Side-chain changes in a minibinder against a dUTPase-like protein

The target was a dUTPase-like domain-containing protein from unclassified Chloroflexota.

Target sequence: MAELKYAKCFVKMDKPNLKLPTYRKPTDKKTTKRLAYIDQDTVKGAEFGSENVWLLPGGPKEQKIMDPNTEPYTRFIGFYSYNYESIHDLCAEVEIHIGGEKHIVKKSFAVFIPPNLEVGPLIIRNITKPVFFMMAFPCGKAIKK

Starting minibinder sequence: GYKPLIGELEDNSNDNIEAMDKEQNKARALRLMTRTWEKMVEARYQWLEEQGLDTPQLRLMIRAAAGIAAAAFAQMLAAD

A model of the two together, with the target as the first chain:
């Protein structure tokens, strides 16, 4: 039976042996639930990608999510509380360095990183309720040449 | 500095959380997140203009990233 023509455009589950960018550090496997990862390798022809992850309580008190890194394209990074009754309270602490400036954020937030600006380290601490971590970025043809 | 690049979620609504069921709270969360994304896009455009870095290509990429984030967040809520 032939596969539906556009089935490969759907990303349903975390895939084994997923290759992440080198600056992305694995978080604790037991408390990390990747919902989806989209880029040109998981969806042929993708020009915009995203990583979508739940970070659950019960893991290490501190986890590094990213080493310092600089990319020639813009990025979107977001951290949102599962506690949707009080969604502004992240129920965790995120440390993010942007252009060498240290920022400590305890609220749900998003940040846009312009091209060629160093970001990281990115660190999350003291998760007491699930946190949704996501990053969006151009990929594939959108960043070639 | 770079603080203007960060958009923290604000919850200034008068919604009665105790009277809302799970689906109502999820819809509320998406509304609040959407407001944050809209604010972040505009703040980013303003910051880029102030820094002399504003280009149509960068504006397009910022908007695309926000759209991907919105889709991912909606997917997260639906998976709950």
């Amino acid at each position: 039976m032939a596969e539906l023509k556009y089935a490969k455009c759907f990303v349903k589950m975390d895939k084994p042996n997923l290759k992440l960018p080198t600056y992305r550090k694995p978080t604790d496997k037991k408390t990390t639930k990747r919902l989806a990862y989209i880029d040109q390798d998981t969806v042929k022809g993708a020009e915009f990608g995203s990583e979508n992850v739940w970070l659950l309580p019960g893991g290490p008190k501190e986890q590094k999510i990213m080493d310092p890194n600089t990319e020639p394209y813009t990025r979107f990074i977001g951290f949102y509380s599962y506690n949707y009754e009080s969604i502004h309270d992240l129920c965790a602490e995120v440390e993010i360095h942007i252009g060498g400036e240290k920022h400590i954020v305890k609220k749900s937030f998003a940040v846009f990183i312009p091209p060629n600006l160093e970001v990281g380290p990115l660190i999350i601490r003291n998760i007491t309720k699930p946190v949704f971590f996501m990053m969006a970025f151009p990929c594939g043809k959108a960043i070639k040449k | 500095g770079y603080k203007p690049l960060i958009g923290e979620l604000e919850d200034n609504s008068n919604d009665n959380i105790e009277a809302m069921d799970k689906e109502q709270n999820k819809a509320r969360a998406l509304r609040l997140m959407t407001r944050t994304w809209e604010k972040m896009v505009e703040a980013r455009y303003q910051w880029l203009e102030e820094q002399g870095l504003d280009t149509p290509q960068l504006r397009l990429m910022i908007r695309a990233a926000a759209g991907i984030a919105a889709a991912a967040f909606a997917q997260m809520l639906a998976a709950d």

All structures and effects on binding were predicted by computer, and none was measured.

Trial 1 made two mutations in the starting binder, G7F and N25K. G7, in the binder's strand, shared a backbone hydrogen bond with target A110, while N25, in its first helix, lay against target Y84. With both changes, affinity was predicted to increase, and the variant became the running best. F7 kept the backbone bond, and K25 stayed on Y84 while adding a salt bridge to target E85. Pairing opposite charges plausibly helped, but this trial could not divide the credit between the mutations.

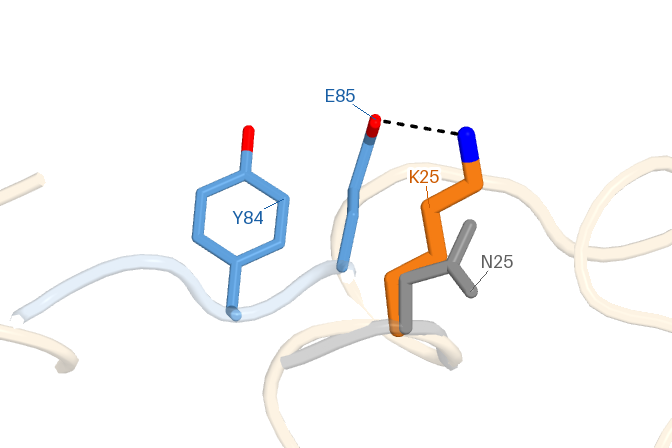
N25K beside target Y84 and E85, with the old binder laid onto the new pose, the old side chain gray, the new one orange and target residues blue. In every panel, a dashed line is a polar contact in that particular model; the text follows the consensus of the predictions, so the two can differ.

Trial 2 combined K3Q and L9H in the binder's loops. K3 only grazed target P114, whereas L9 touched target Y80, H88 and S108 and shared a backbone hydrogen bond with S108. Binding was expected to be on par with the running best's, so neither mutation was kept. Q3 had no stable contact, and H9 retained H88 and S108 but lost Y80 and the backbone bond, losses that carried no evident cost in this pairing.

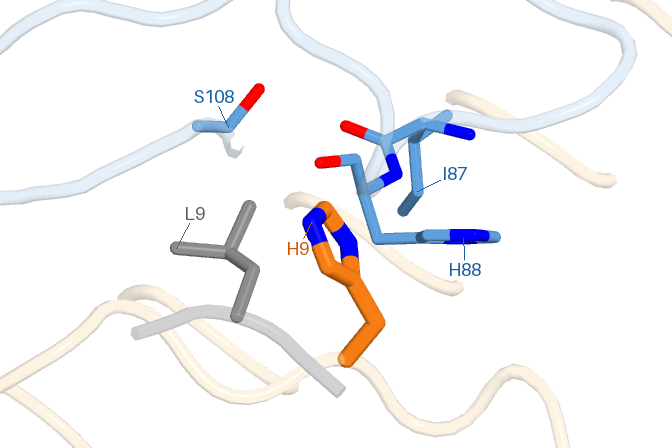
L9H near target I87, H88 and S108, with the old binder overlaid on the new pose.

Trial 3 introduced W47M in the first helix, where tryptophan rested on target F112 and P114. The modelled binder gripped the target about the same, and W47 stayed. Methionine held F112 but not P114, suggesting that a slimmer nonpolar side chain could suffice here.

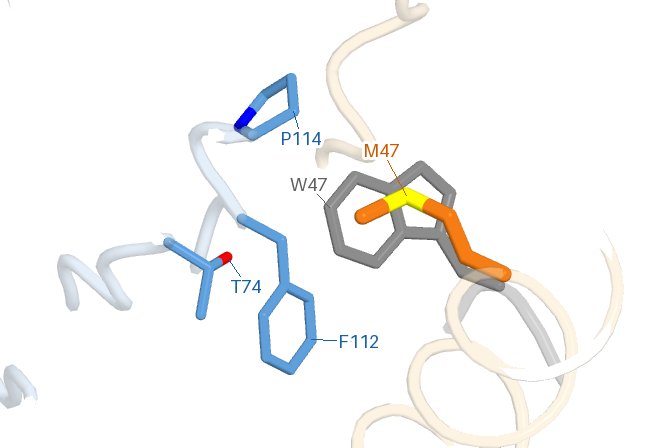
W47M with target T74, F112 and P114.

Trial 4 made E10G at a loop glutamate that just brushed target H88. The variant's predicted binding ranked alongside the running best's, and it was set aside. Glycine was equally marginal to H88, so the glutamate side chain had probably contributed little.

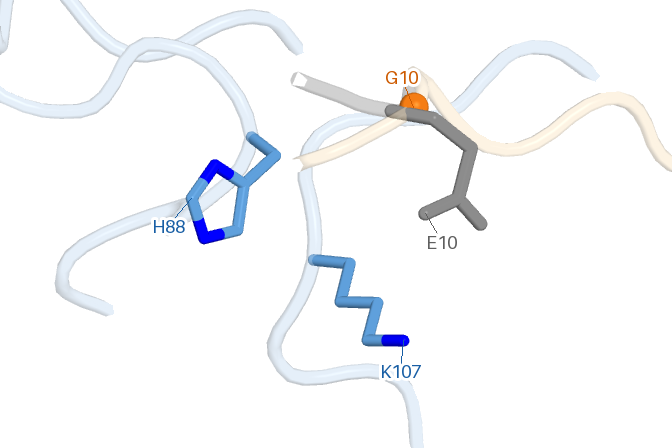
E10G with target H88 and K107.

Trial 5 tested L9F, replacing the leucine that met target Y80, H88 and S108. The prediction classed this mutation as strongly affinity-enhancing, and it was carried forward. F9 preserved those contacts and the backbone bond to S108, and also reached target I87. A large nonpolar ring probably filled this partly aromatic patch more completely than leucine had.

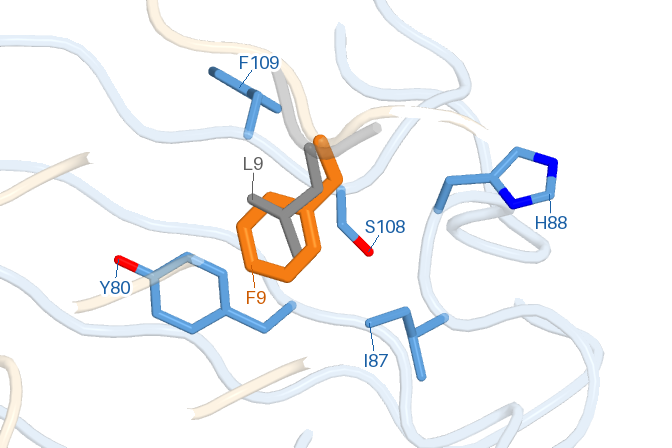
L9F among target Y80, I87, H88, S108 and F109.

Trial 6 made W37L in the first helix, where tryptophan leaned on target Y80. The variant was computed to be a better binder than the running best and replaced it. Leucine still touched Y80, while binder R44 gained a hydrogen bond to the backbone of target A110 and binder F73 lost several contacts. The smaller side chain may have fitted more easily, though these mixed changes gave no clear explanation.

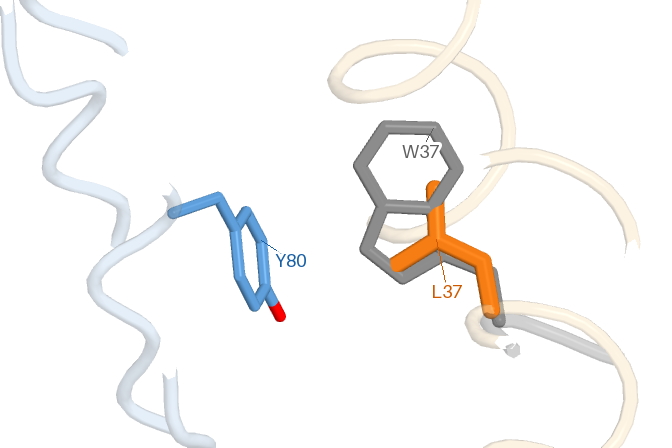
W37L against target Y80.

Trial 7 paired K26F and L32N in the first helix. K26 lay against target Y84, and L32 skimmed target I87. With these mutations, predicted affinity fell sharply, and both were dropped. F26 still met Y84 and N32 settled against I87, but binder Y2 lost target P114 and P115, and binder M40 lost target A110. Placing a polar amide against isoleucine may have been costly, although neither mutation was tested alone.

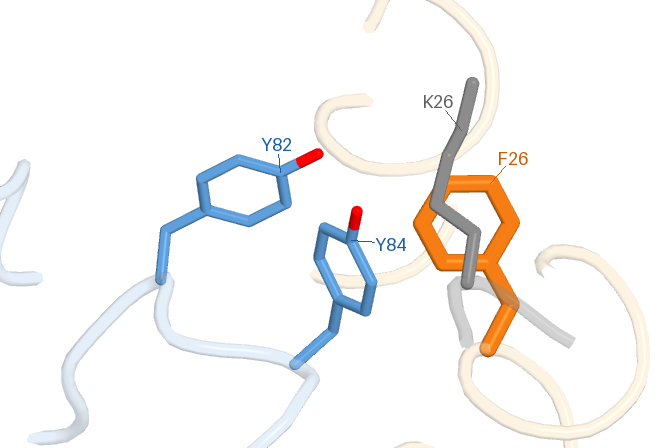
K26F with target Y82 and Y84.

Trial 8 made F9H, changing the ring that touched target Y80, I87, H88 and S108. Binding was expected to be far weaker than the running best's, so F9 remained. Histidine kept H88, S108 and the backbone bond but lost Y80 and I87. Aromatic character alone was apparently insufficient: histidine is smaller and more polar than phenylalanine, and so covers nonpolar surface less well.

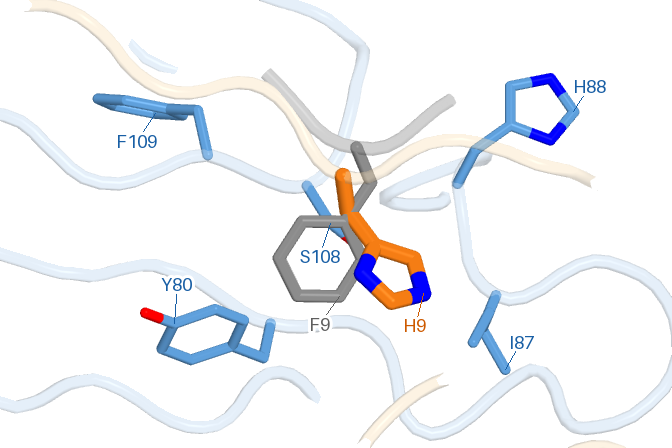
F9H among target Y80, I87, H88, S108 and F109.

Trial 9 tested L37A, shortening the leucine that rested on target Y80. The modelled binder gripped the target worse, and L37 was retained. Alanine made no lasting target contact, and binder R44 lost its bond to target A110. Together with trial 6, this suggested a preferred size at position 37, with alanine too short to reach Y80 and tryptophan bulkier than was useful.

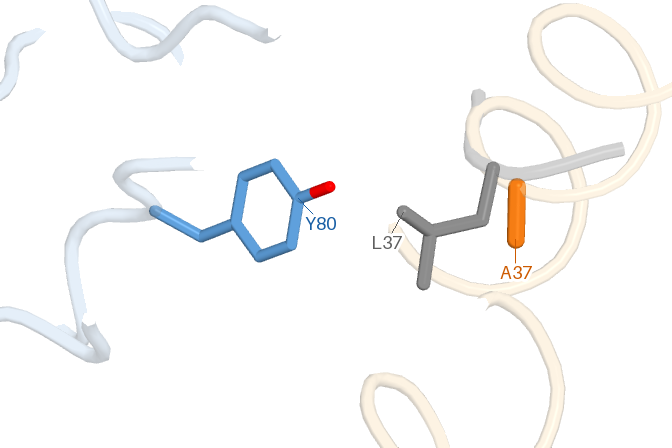
L37A beside target Y80.

Trial 10 introduced E8M in the strand, where glutamate lay against target K107. The prediction placed it level with the running best as a binder, and E8 stayed. Methionine touched target V105 instead, so the exchange may have traded a favorable charged neighbor for a nonpolar contact of similar worth.

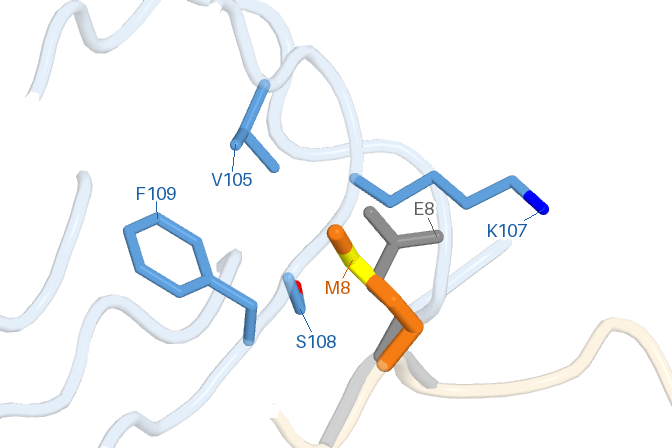
E8M with target V105, K107, S108 and F109.

Trial 11 made I6F at a strand residue touching target I98, H103 and V111. The mutation was classed as affinity-neutral in the prediction and was not kept. Phenylalanine held the same partners and added target F109. Isoleucine probably covered this surface adequately already, a reminder that an extra contact need not improve a design.

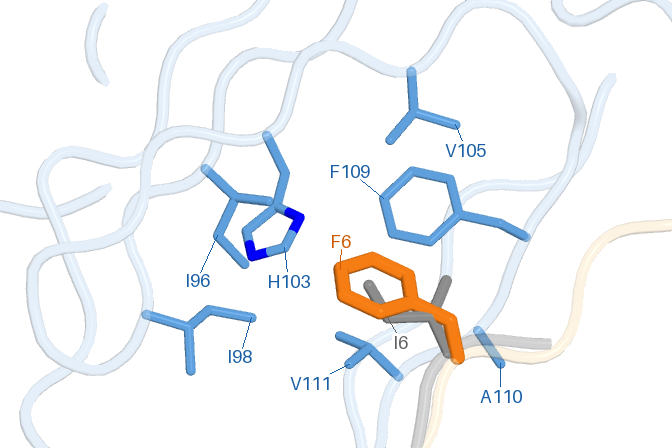
I6F among target residues including I98, H103, F109 and V111.

Trial 12 tested F9R, replacing the phenylalanine set against target Y80, I87, H88 and S108. The variant was computed to be a worse binder than the running best and was discarded. Arginine hydrogen-bonded to H88 but lost the other partners, including the backbone bond to S108. Binder L5 also switched its backbone pairing from target F112 to A110, suggesting that the strand had slipped along the target.

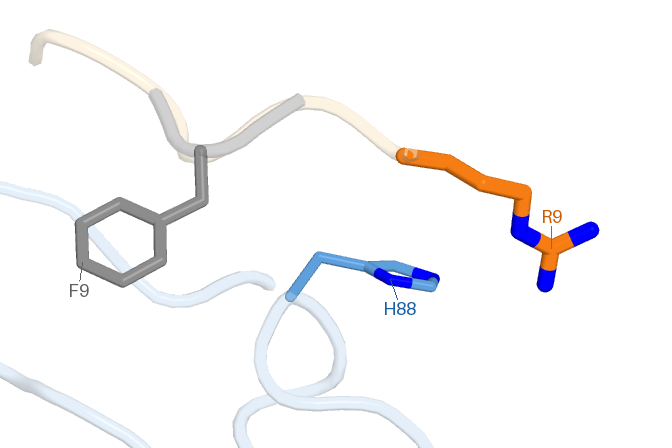
F9R beside target H88, with the old binder superimposed on the new pose.

Trial 13 made F9T, starting from the same phenylalanine and its contacts. With threonine there, affinity was predicted to decrease, and F9 again stayed. T9 touched and hydrogen-bonded to target H88 alone, and binder L5 changed partners as it had with arginine. For long and short side chains alike, a polar bond to H88 seemed a poor substitute for broad nonpolar packing.

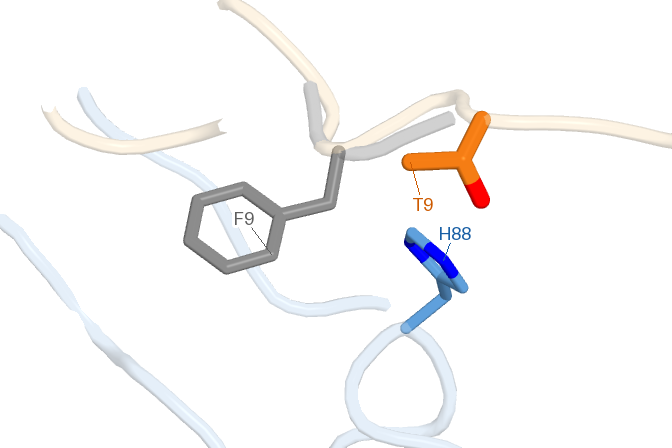
F9T beside target H88, with the old binder superimposed on the new pose.

Trial 14 introduced A29F in the first helix, where alanine touched only target Y84. Binding was expected to be stronger than the running best's, and the mutation was adopted. F29 spread across target Y82, N83, Y84 and I87, although binder F9 lost its contact with I87 in this model. The ring probably covered a stretch of target loop that a methyl group could not reach.

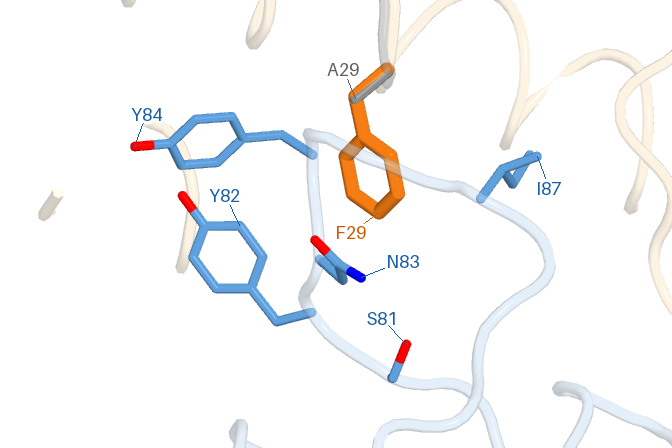
A29F with target S81, Y82, N83, Y84 and I87.

Trial 15 made F7G, restoring the starting residue at a position whose only target contact was the backbone bond to A110. The modelled grip on the target was worse, so F7 remained. Glycine made the same bond, so direct contacts did not explain the difference. Phenylalanine may have steadied the strand, since glycine is flexible and a poor strand former. This supported a role for G7F in trial 1 while leaving that of N25K unsettled.

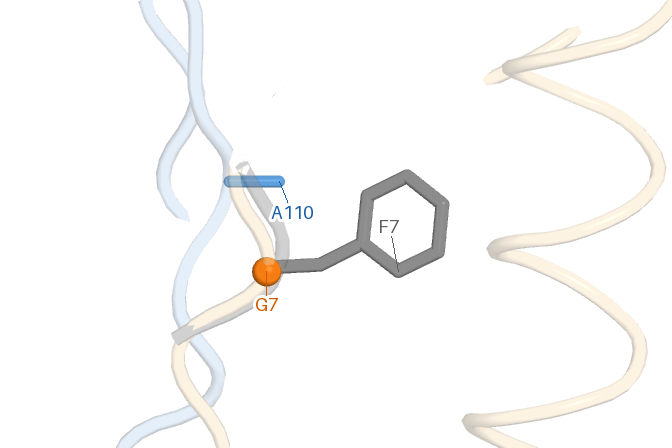
F7G beside target A110.

Trial 16 tested Q57T in the second helix, where glutamine hydrogen-bonded to the backbone of target E47. In predicted binding, the variant ranked alongside the running best, which was unchanged. Threonine touched E47 and formed its own hydrogen bond to it, so one polar interaction apparently stood in for another.

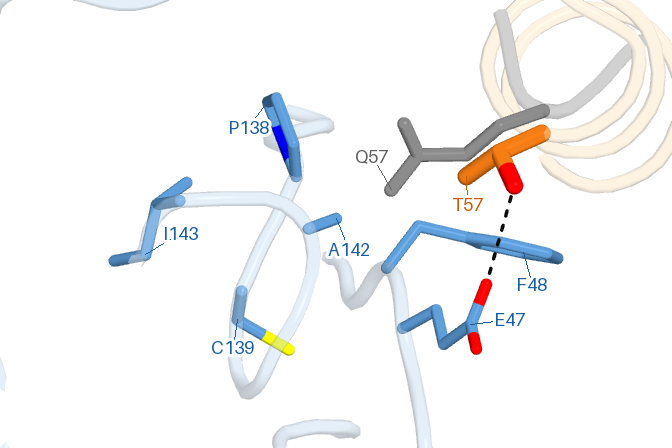
Q57T with target residues including E47, F48, P138 and C139.

Trial 17 made A72V in the second helix, at an alanine facing target W54 and F132. The computed effect was affinity-neutral, and A72 stayed. Valine also reached target L35, but binder M40, R44 and L58 each lost a contact. The local gain may have been offset by looser packing elsewhere.

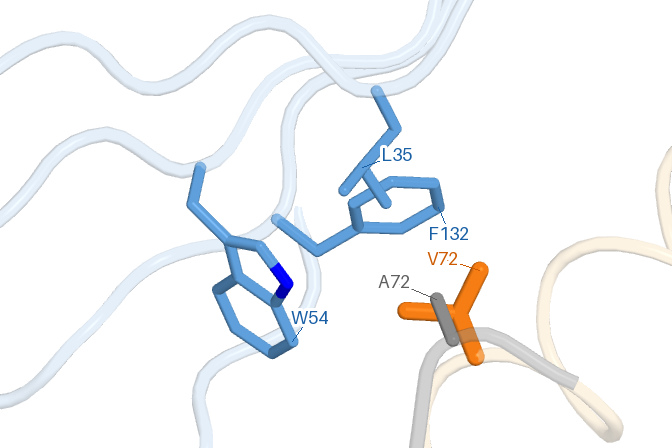
A72V with target L35, W54 and F132.

Trial 18 introduced R44G in the first helix, where arginine lay against target F76 and F112. The variant was predicted to be a better binder than the running best and took its place. Glycine scarcely reached F112, but binder L5 and M40 now settled onto that ring and binder W47 met target T74, while some other contacts were lost. Removing a bulky charged group from a nonpolar surface may have let its neighbors fit better, outweighing glycine's usual cost in a helix.

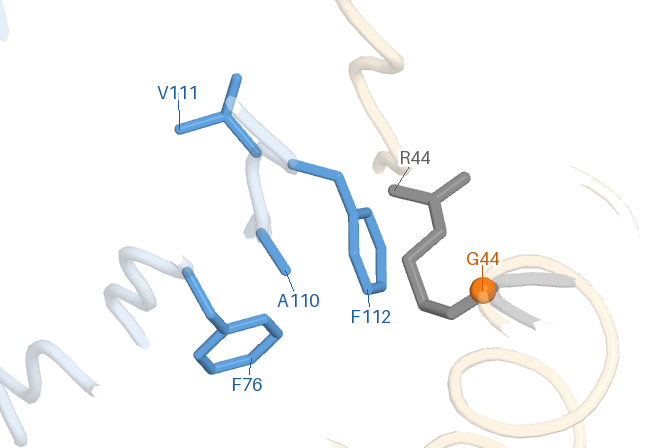
R44G with target F76, A110, V111 and F112.

Trial 19 made I6L at the strand isoleucine, which by then touched target I98 and H103. Affinity was predicted to stay put, and I6 was retained. Leucine exchanged those partners for target F109. As with I6F, the position seemed tolerant of differently shaped nonpolar side chains.

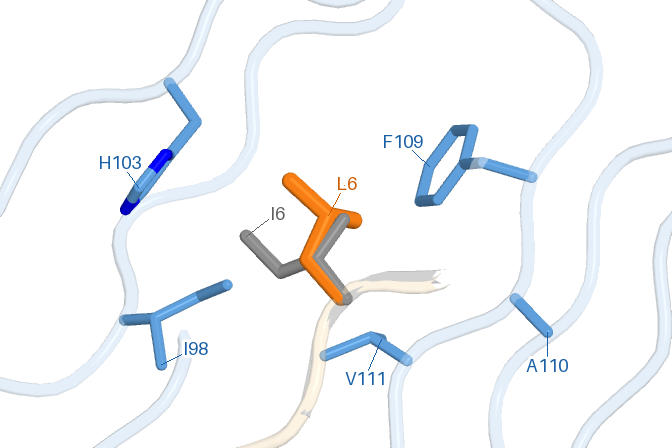
I6L among target I98, H103, F109, A110 and V111.

The best design overall came from trial 18 and carried G7F, L9F, N25K, A29F, W37L and R44G. It was predicted to bind far better than the starting design, and its interface was modelled with confidence.

Final sequence: GYKPLIFEFEDNSNDNIEAMDKEQKKARFLRLMTRTLEKMVEAGYQWLEEQGLDTPQLRLMIRAAAGIAAAAFAQMLAAD

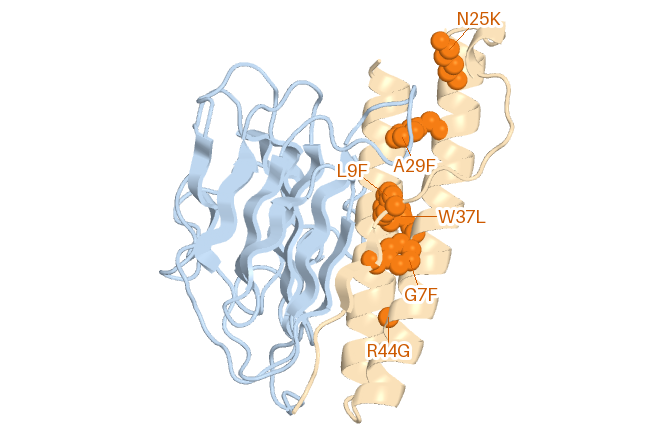
The final complex, with the target pale blue, the binder pale orange and side chains that differ from the start shown as orange spheres.

The predictions favored a binder that paired its strand with the backbone of target A110 and F112 and covered the target's Y80 to H88 region with well-sized nonpolar groups. Phenylalanine at binder position 9 had the strongest support, with further gains from phenylalanine at 29 and leucine at 37. Phenylalanine was preferred to glycine at 7, and glycine to arginine at 44. Lysine at 25 offered a salt bridge to target E85, though its separate value was untested. The second helix supplied further packing, with binder M61 on target F48 and binder F73 and M76 on target W54, but these residues were never varied.

Binder positions 6, 8, 10, 47, 57 and 72 tolerated the substitutions tried without predicted benefit. The predictions argued against polar or charged replacements for F9, alanine or tryptophan at 37, and the combination of K26F and L32N.